The site on this bacterial SCP-2 sterol transfer family protein poses a mixed chemical problem. Its helices expose alanines, which offer only small nonpolar patches, and among them lie aspartates, arginines and backbone groups that need polar partners once a binder displaces their water.

Target sequence: MPTEKLLQGTTEWFEMVGDLLVAAASRAHLPRDMNLSLVERYTDGAELADGSRQGIRLDIRNGVMTFRVGVRENEQADIINNLTTAAARTLNLLYSDDPDFAKARDQLLTTGEMRISGDLAQFGAWFDATHDPIVDRTK

Starting minibinder, 65 residues: MEELTEEQKEFYREYFEPMVERRFKRNKDEGKTYKEVLEDAYEYYKKNGGSPDFLLQFKVFIKEN

A model of the two together, with the target as the first chain:
């Protein structure tokens, strides 16, 4: 397995995340009528070179996933995850089965450092299954 | 038809196997069997926000091991 790690939250890191998610979605054979969108936005995130904010947008349109690195402040999606850069870094350095992951996630939701609208379970198991491979590639 | 293809099964196996191996290493000094580690992991995800589809795929993995 490739184990080269990328600095969490950089454009290169987000490209890796998007690439892994697209590959996972392809292997999951999504329903051809599936449409779903997600925006993850770092509330204190840096402005990227193109003027967008640190984050990622995922789109499933008719069963095909694409992504875009960088998001806008008022961008709408079915699922919106707003979190601080520190929160995102914490969660992306912990494997999903580590009790510290669940503790950190619950704490971040309680403090409001992470706020999710919509229902991530709509994606399916393939989406959950990309977290640990992302952690493998994150520093 | 809700059955997974062999490719879909392999994808989930690629995810579950490394996770189970990490848990097994952490718990082998406690005398737990591989099967007990699998069942503990299932309960962990059930309690900690595992989606219905994720839990289903993990049960399939457990049945095969």

All structures and binding effects here are computed predictions, not experimental observations.

The binder starts with three helices at the interface. Helix 1 lays F11 and Y15 against target A129 and gathers R22, R23 and R26 around target D97. Helix 2 brings Y44 and Y45 to the loop carrying that aspartate, while helix 3 covers target A125. Residues belong to the binder unless marked as the target's.

The first candidate, P18K/L56E, is expected to reduce affinity sharply. Neither P18 in helix 1 nor L56 in helix 3 has a steady target contact, so the contacts do not explain why no reliable pose emerges.

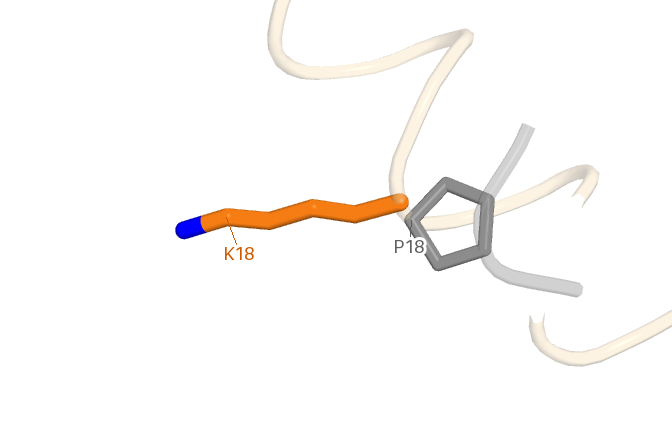
P18K, with no target residue near enough to draw; close-ups show old side chains in gray, new ones in orange and target residues in blue. Dashes in these pictures mark polar contacts in a single prediction; a bond that most other predictions lack is treated as absent in the text.

F11Y/E39K is also expected to reduce affinity greatly. F11 nestles among target A24, R27, W126 and A129, whereas E39 in helix 2 makes no lasting contact. Tyrosine adds a hydroxyl to a largely nonpolar contact, but the pose is uncertain and either mutation could be responsible.

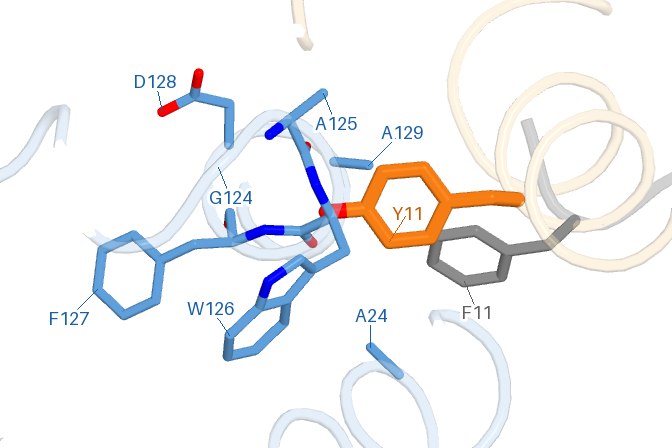
F11Y laid onto the earlier pose, near target A24, W126 and A129.

With F11Y/D29G, expected affinity again falls far below that of the start. D29 is a loop residue with no stable target partner, and glycine may loosen that loop. The binder cannot be placed confidently, and the tyrosine's own effect remains unresolved.

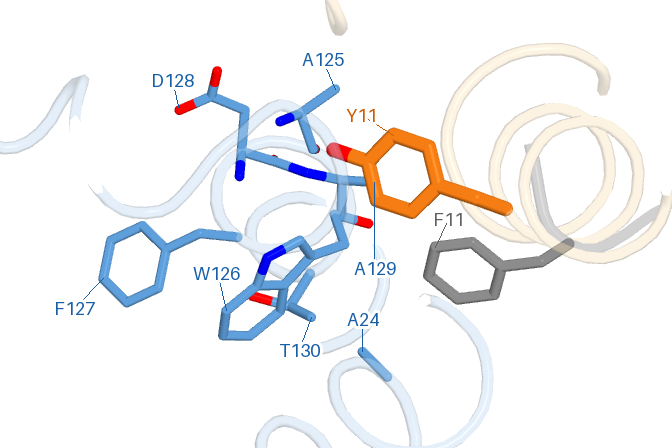
F11Y superimposed on the earlier pose, beside target A24, W126, A129 and T130.

F11Y/P18K is expected to enhance affinity greatly and becomes the running best. Y11 keeps the packing on target R27 and trades the rest for a hydrogen bond to the backbone of target A129, while K18 only grazes target D136. Nearby, T5 now meets target H29, and E7 and Q8 settle against target R27, which loses its salt bridge to E14. Both mutations have appeared in unfavorable candidates, so the gain may depend on their combination reseating helix 1.

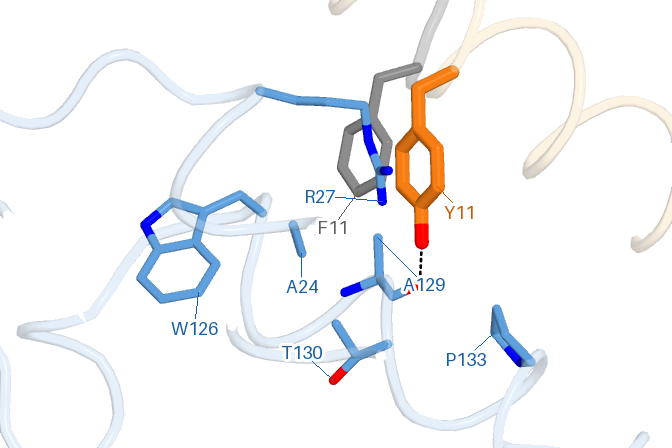
F11Y among target A24, R27, W126, A129 and P133.

On this new background, Y11F/D53V/F54Y brings a large expected reduction in affinity, with no dependable pose. The reversion removes Y11's hydroxyl. In helix 3, valine cannot reproduce the side-chain hydrogen bonding of D53, which engages the backbone of target A125, and F54 gains a hydroxyl where it rests on target A125 and D128. Any of these could contribute.

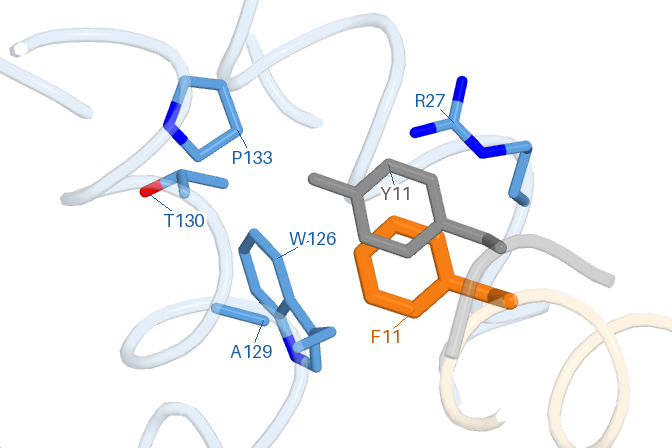
Y11F beside target R27, W126 and A129.

E7N/Q8Y/D53N is expected to reduce affinity steeply. E7 and Q8 both lean on target R27, so removing a negative charge and adding a bulky ring may disturb the fit around that arginine. D53N keeps its shape but changes its hydrogen bonding next to target A125. No trustworthy pose is available to separate these possibilities.

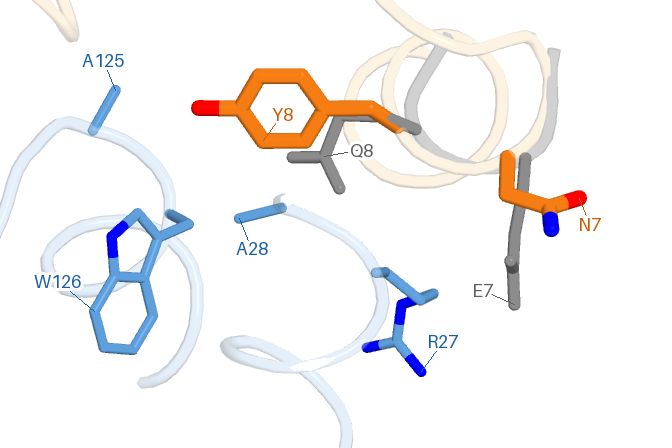
E7N and Q8Y with target R27, A28, A125 and W126.

For T5D/Y44F, the expectation is much reduced affinity. T5, just ahead of helix 1, touches target H29. Y44 packs along target D97 to P99 and A102 and hydrogen bonds to the backbone of target S96 and D98. Losing its hydroxyl plausibly explains the unsettled pose, although the new charge at position 5 may share the blame.

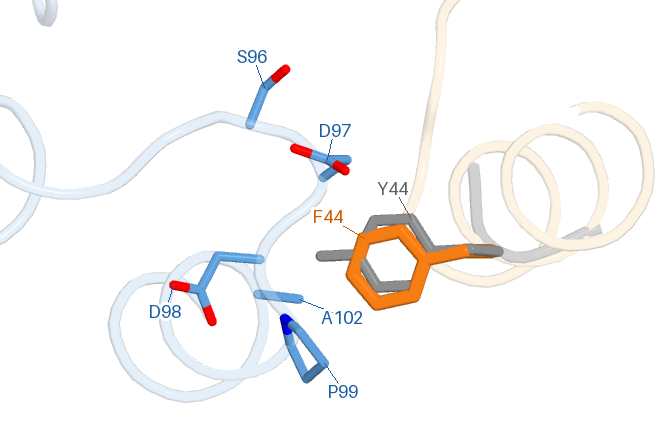
Y44F against target S96, D97, D98, P99 and A102.

Q8D/Y12M is expected to reduce affinity substantially, and its placement is uncertain. Y12 in helix 1 covers target A125 and W126 and bonds to the latter's backbone. Methionine offers neither ring nor hydroxyl, and the shorter aspartate at position 8 may miss target R27.

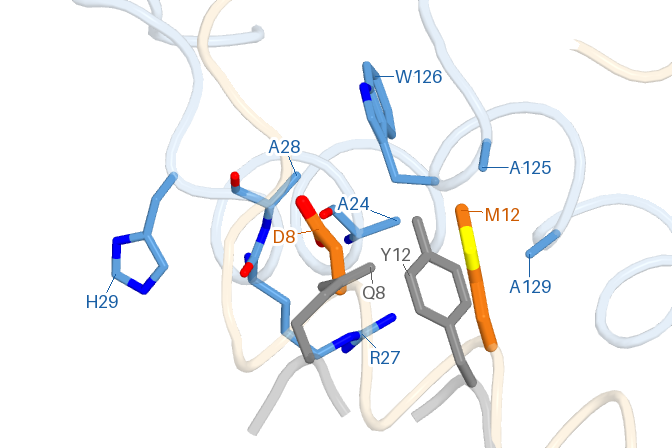
Q8D and Y12M laid onto the earlier pose, near target R27, A125 and W126.

The pair S51T/D53E carries a large expected loss of affinity. T51, in the loop before helix 3, still hydrogen bonds to target D128, and E53 to the backbone of target A125. However, their packing on target A121 and G124 disappears, and Q8 leaves target R27, while E7 gains a hydrogen bond to target H29. This patch seems to need a close fit as well as polar partners.

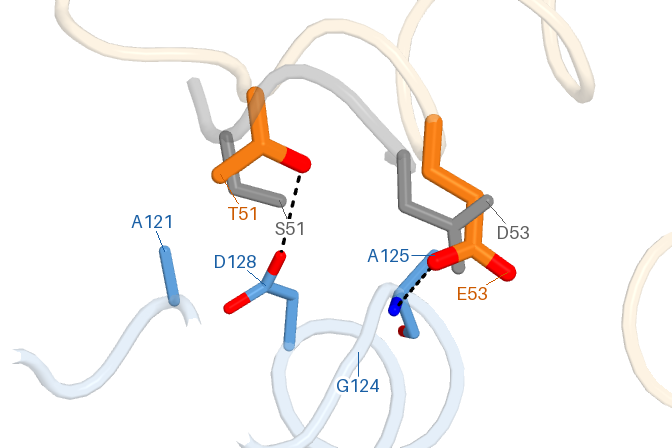
S51T and D53E facing target A121, G124, A125 and D128.

Y15A/F54I is expected to reduce affinity severely. Y15 spans target A129, D132 and P133 and hydrogen bonds to target S96 and D132, a reach that alanine lacks. Isoleucine meanwhile replaces the flat ring over target A125 and D128. Removing both aromatics probably leaves too little contact to define a pose.

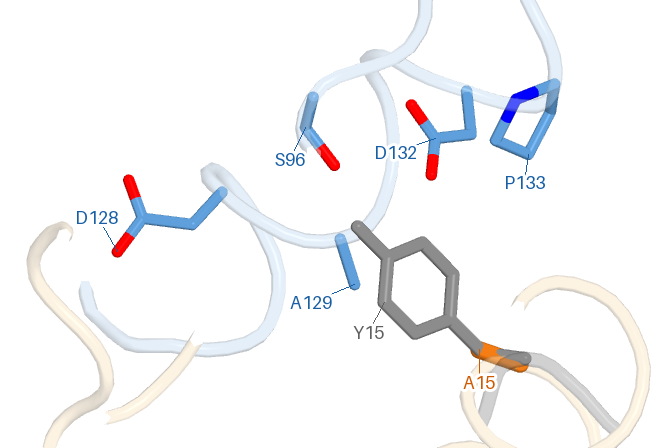
Y15A with target S96, A129, D132 and P133.

Expected affinity drops heavily with Q8E/Y44K/S51R, which yields no convincing pose. Lysine is a poor mimic of Y44's ring on the target loop, and arginine may be too large for S51's place by target A121 and D128. Glutamate at position 8 could suit target R27, but any such benefit is hidden.

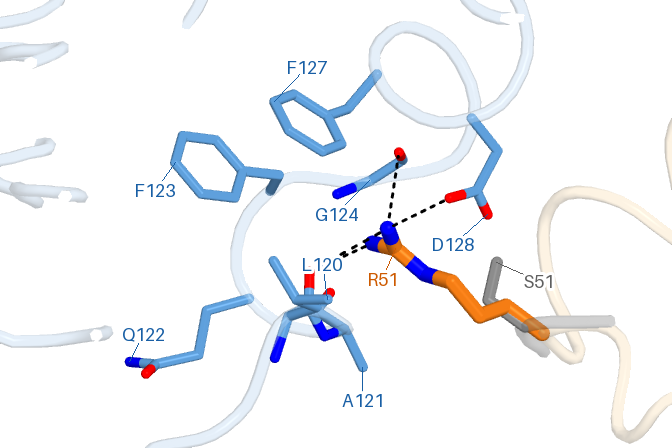
S51R near target A121, G124 and D128.

Y45F/N48Q is expected to reduce affinity by a wide margin. In the running best, Y45 packs against and hydrogen bonds to target S96 and D97, while loop residue N48 contacts target A102 and R105. The candidate docks differently, with F45 on target D19 and A23 and the Q48 backbone bonded to target R27. The original contacts may therefore help set the binder's orientation.

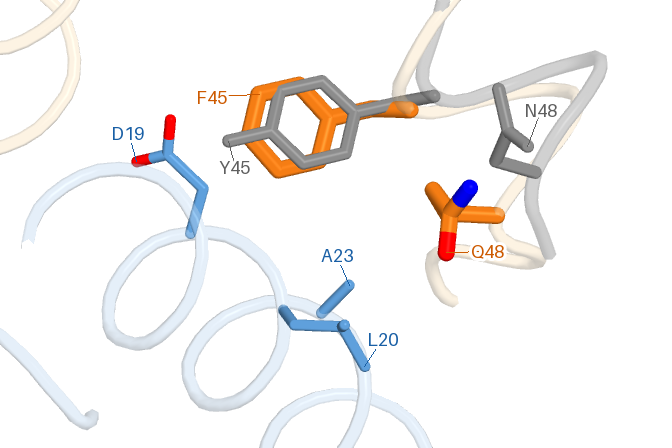
Y45F and N48Q, with the old binder laid onto the new pose, near target D19, L20 and A23.

A major reduction in affinity is expected from R22A/R23Q/F54G. It removes R22's salt bridges to target D97 and D132, its packing on target Y95, and R23's salt bridge to target D97. Glycine also deletes F54's ring and may destabilize helix 3. With so much changed and the pose unresolved, no single cause stands out.

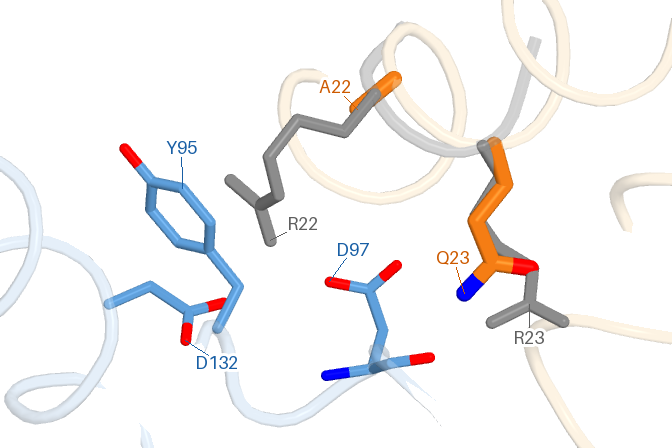
R22A and R23Q overlaid on the earlier pose, beside target Y95, D97 and D132.

E2K/R23M/K28A is expected to enhance affinity and takes over as the running best. M23 still packs on target D97 but gives up the salt bridge and backbone hydrogen bond. R26 picks up that backbone bond and packs on target D97 and D98, suggesting that the arginine at 23 is dispensable. Y15 loses its bond to target S96, and Y44 its packing on target D98. In the loops, K2 merely brushes target P31 and A28 has no steady contact, though neither can be excluded as a contributor.

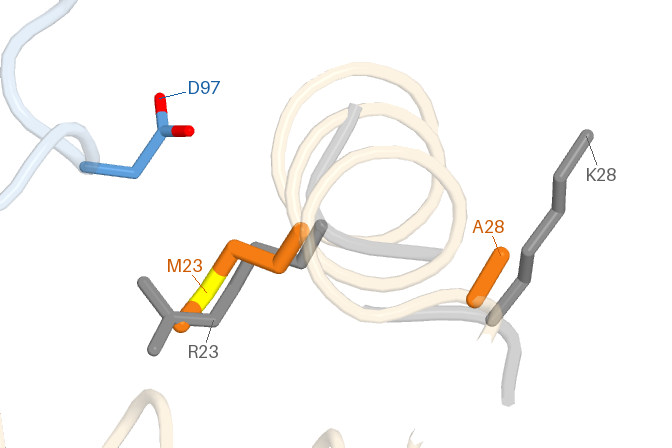
R23M and K28A, shown with target D97.

Made from that design, Y34P/Y45K is expected to reduce affinity strongly. K45 keeps a hydrogen bond to target S96 but loses the ring's packing and the bond to the backbone of target D97. T5, R26 and D53 also shed some packing, although Q8 gains a bond to the backbone of target R27. Position 34 stays off the interface, but proline there could distort helix 2.

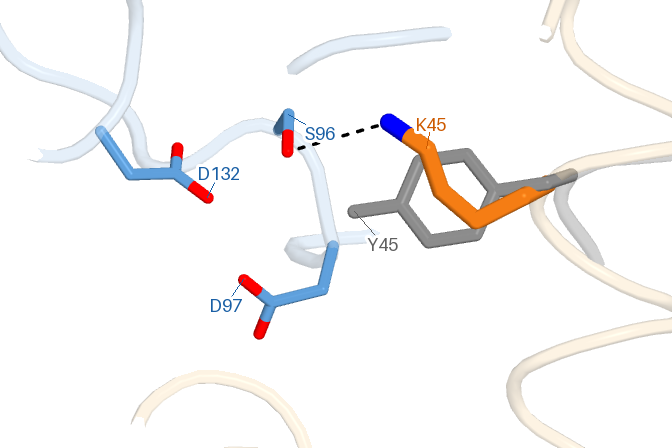
Y45K next to target S96, D97 and D132.

Y11W/Y15K is expected to reduce affinity, though less drastically. W11 recovers the packing that F11 makes in the starting design, at the cost of the bond to the backbone of target A129. K15 touches only target P133 and forms no salt bridge with nearby target D132. T5 and E7 also lose their packing, and new contacts from Q8 and R22 apparently do not compensate.

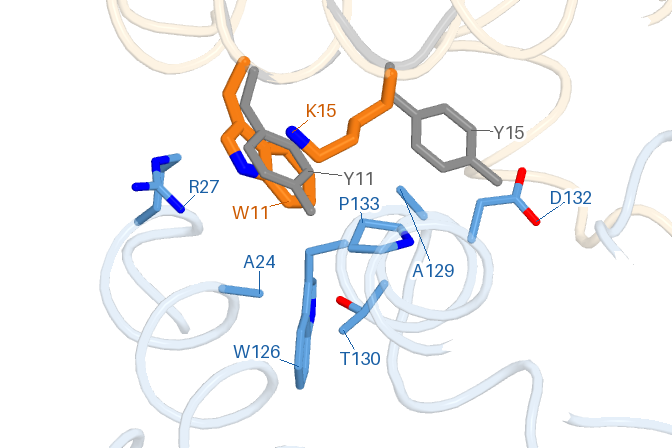
Y11W and Y15K among target R27, W126, A129, D132 and P133.

The best design overall is E2K/F11Y/P18K/R23M/K28A, with predicted affinity far above that of the start and a confidently modelled interface.

Final sequence: MKELTEEQKEYYREYFEKMVERMFKRNADEGKTYKEVLEDAYEYYKKNGGSPDFLLQFKVFIKEN

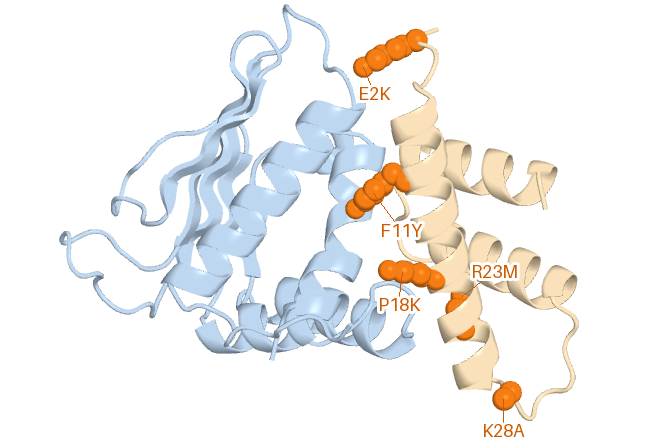
The final complex, with the target in pale blue, the binder in pale orange and the side chains that differ from the start as orange spheres.

The predictions favor tyrosines at binder positions 11, 12, 15, 44 and 45, where a ring can cover the surface while a hydroxyl finds a polar partner, often the target backbone. Y11 is favored only in designs that also carry K18. Arginines at 22 and 26 complement target D97, with R22 also reaching target D132, while methionine suffices at 23. Compact polar residues at 51 and 53 and phenylalanine at 54 suit the target helix from A121 to D128. Although the mutations come in groups that blur individual effects, the predictions argue against stripping these rings or hydroxyls, substituting lysine for an interface tyrosine just because aspartates are near, or enlarging the side chains at 51 and 53.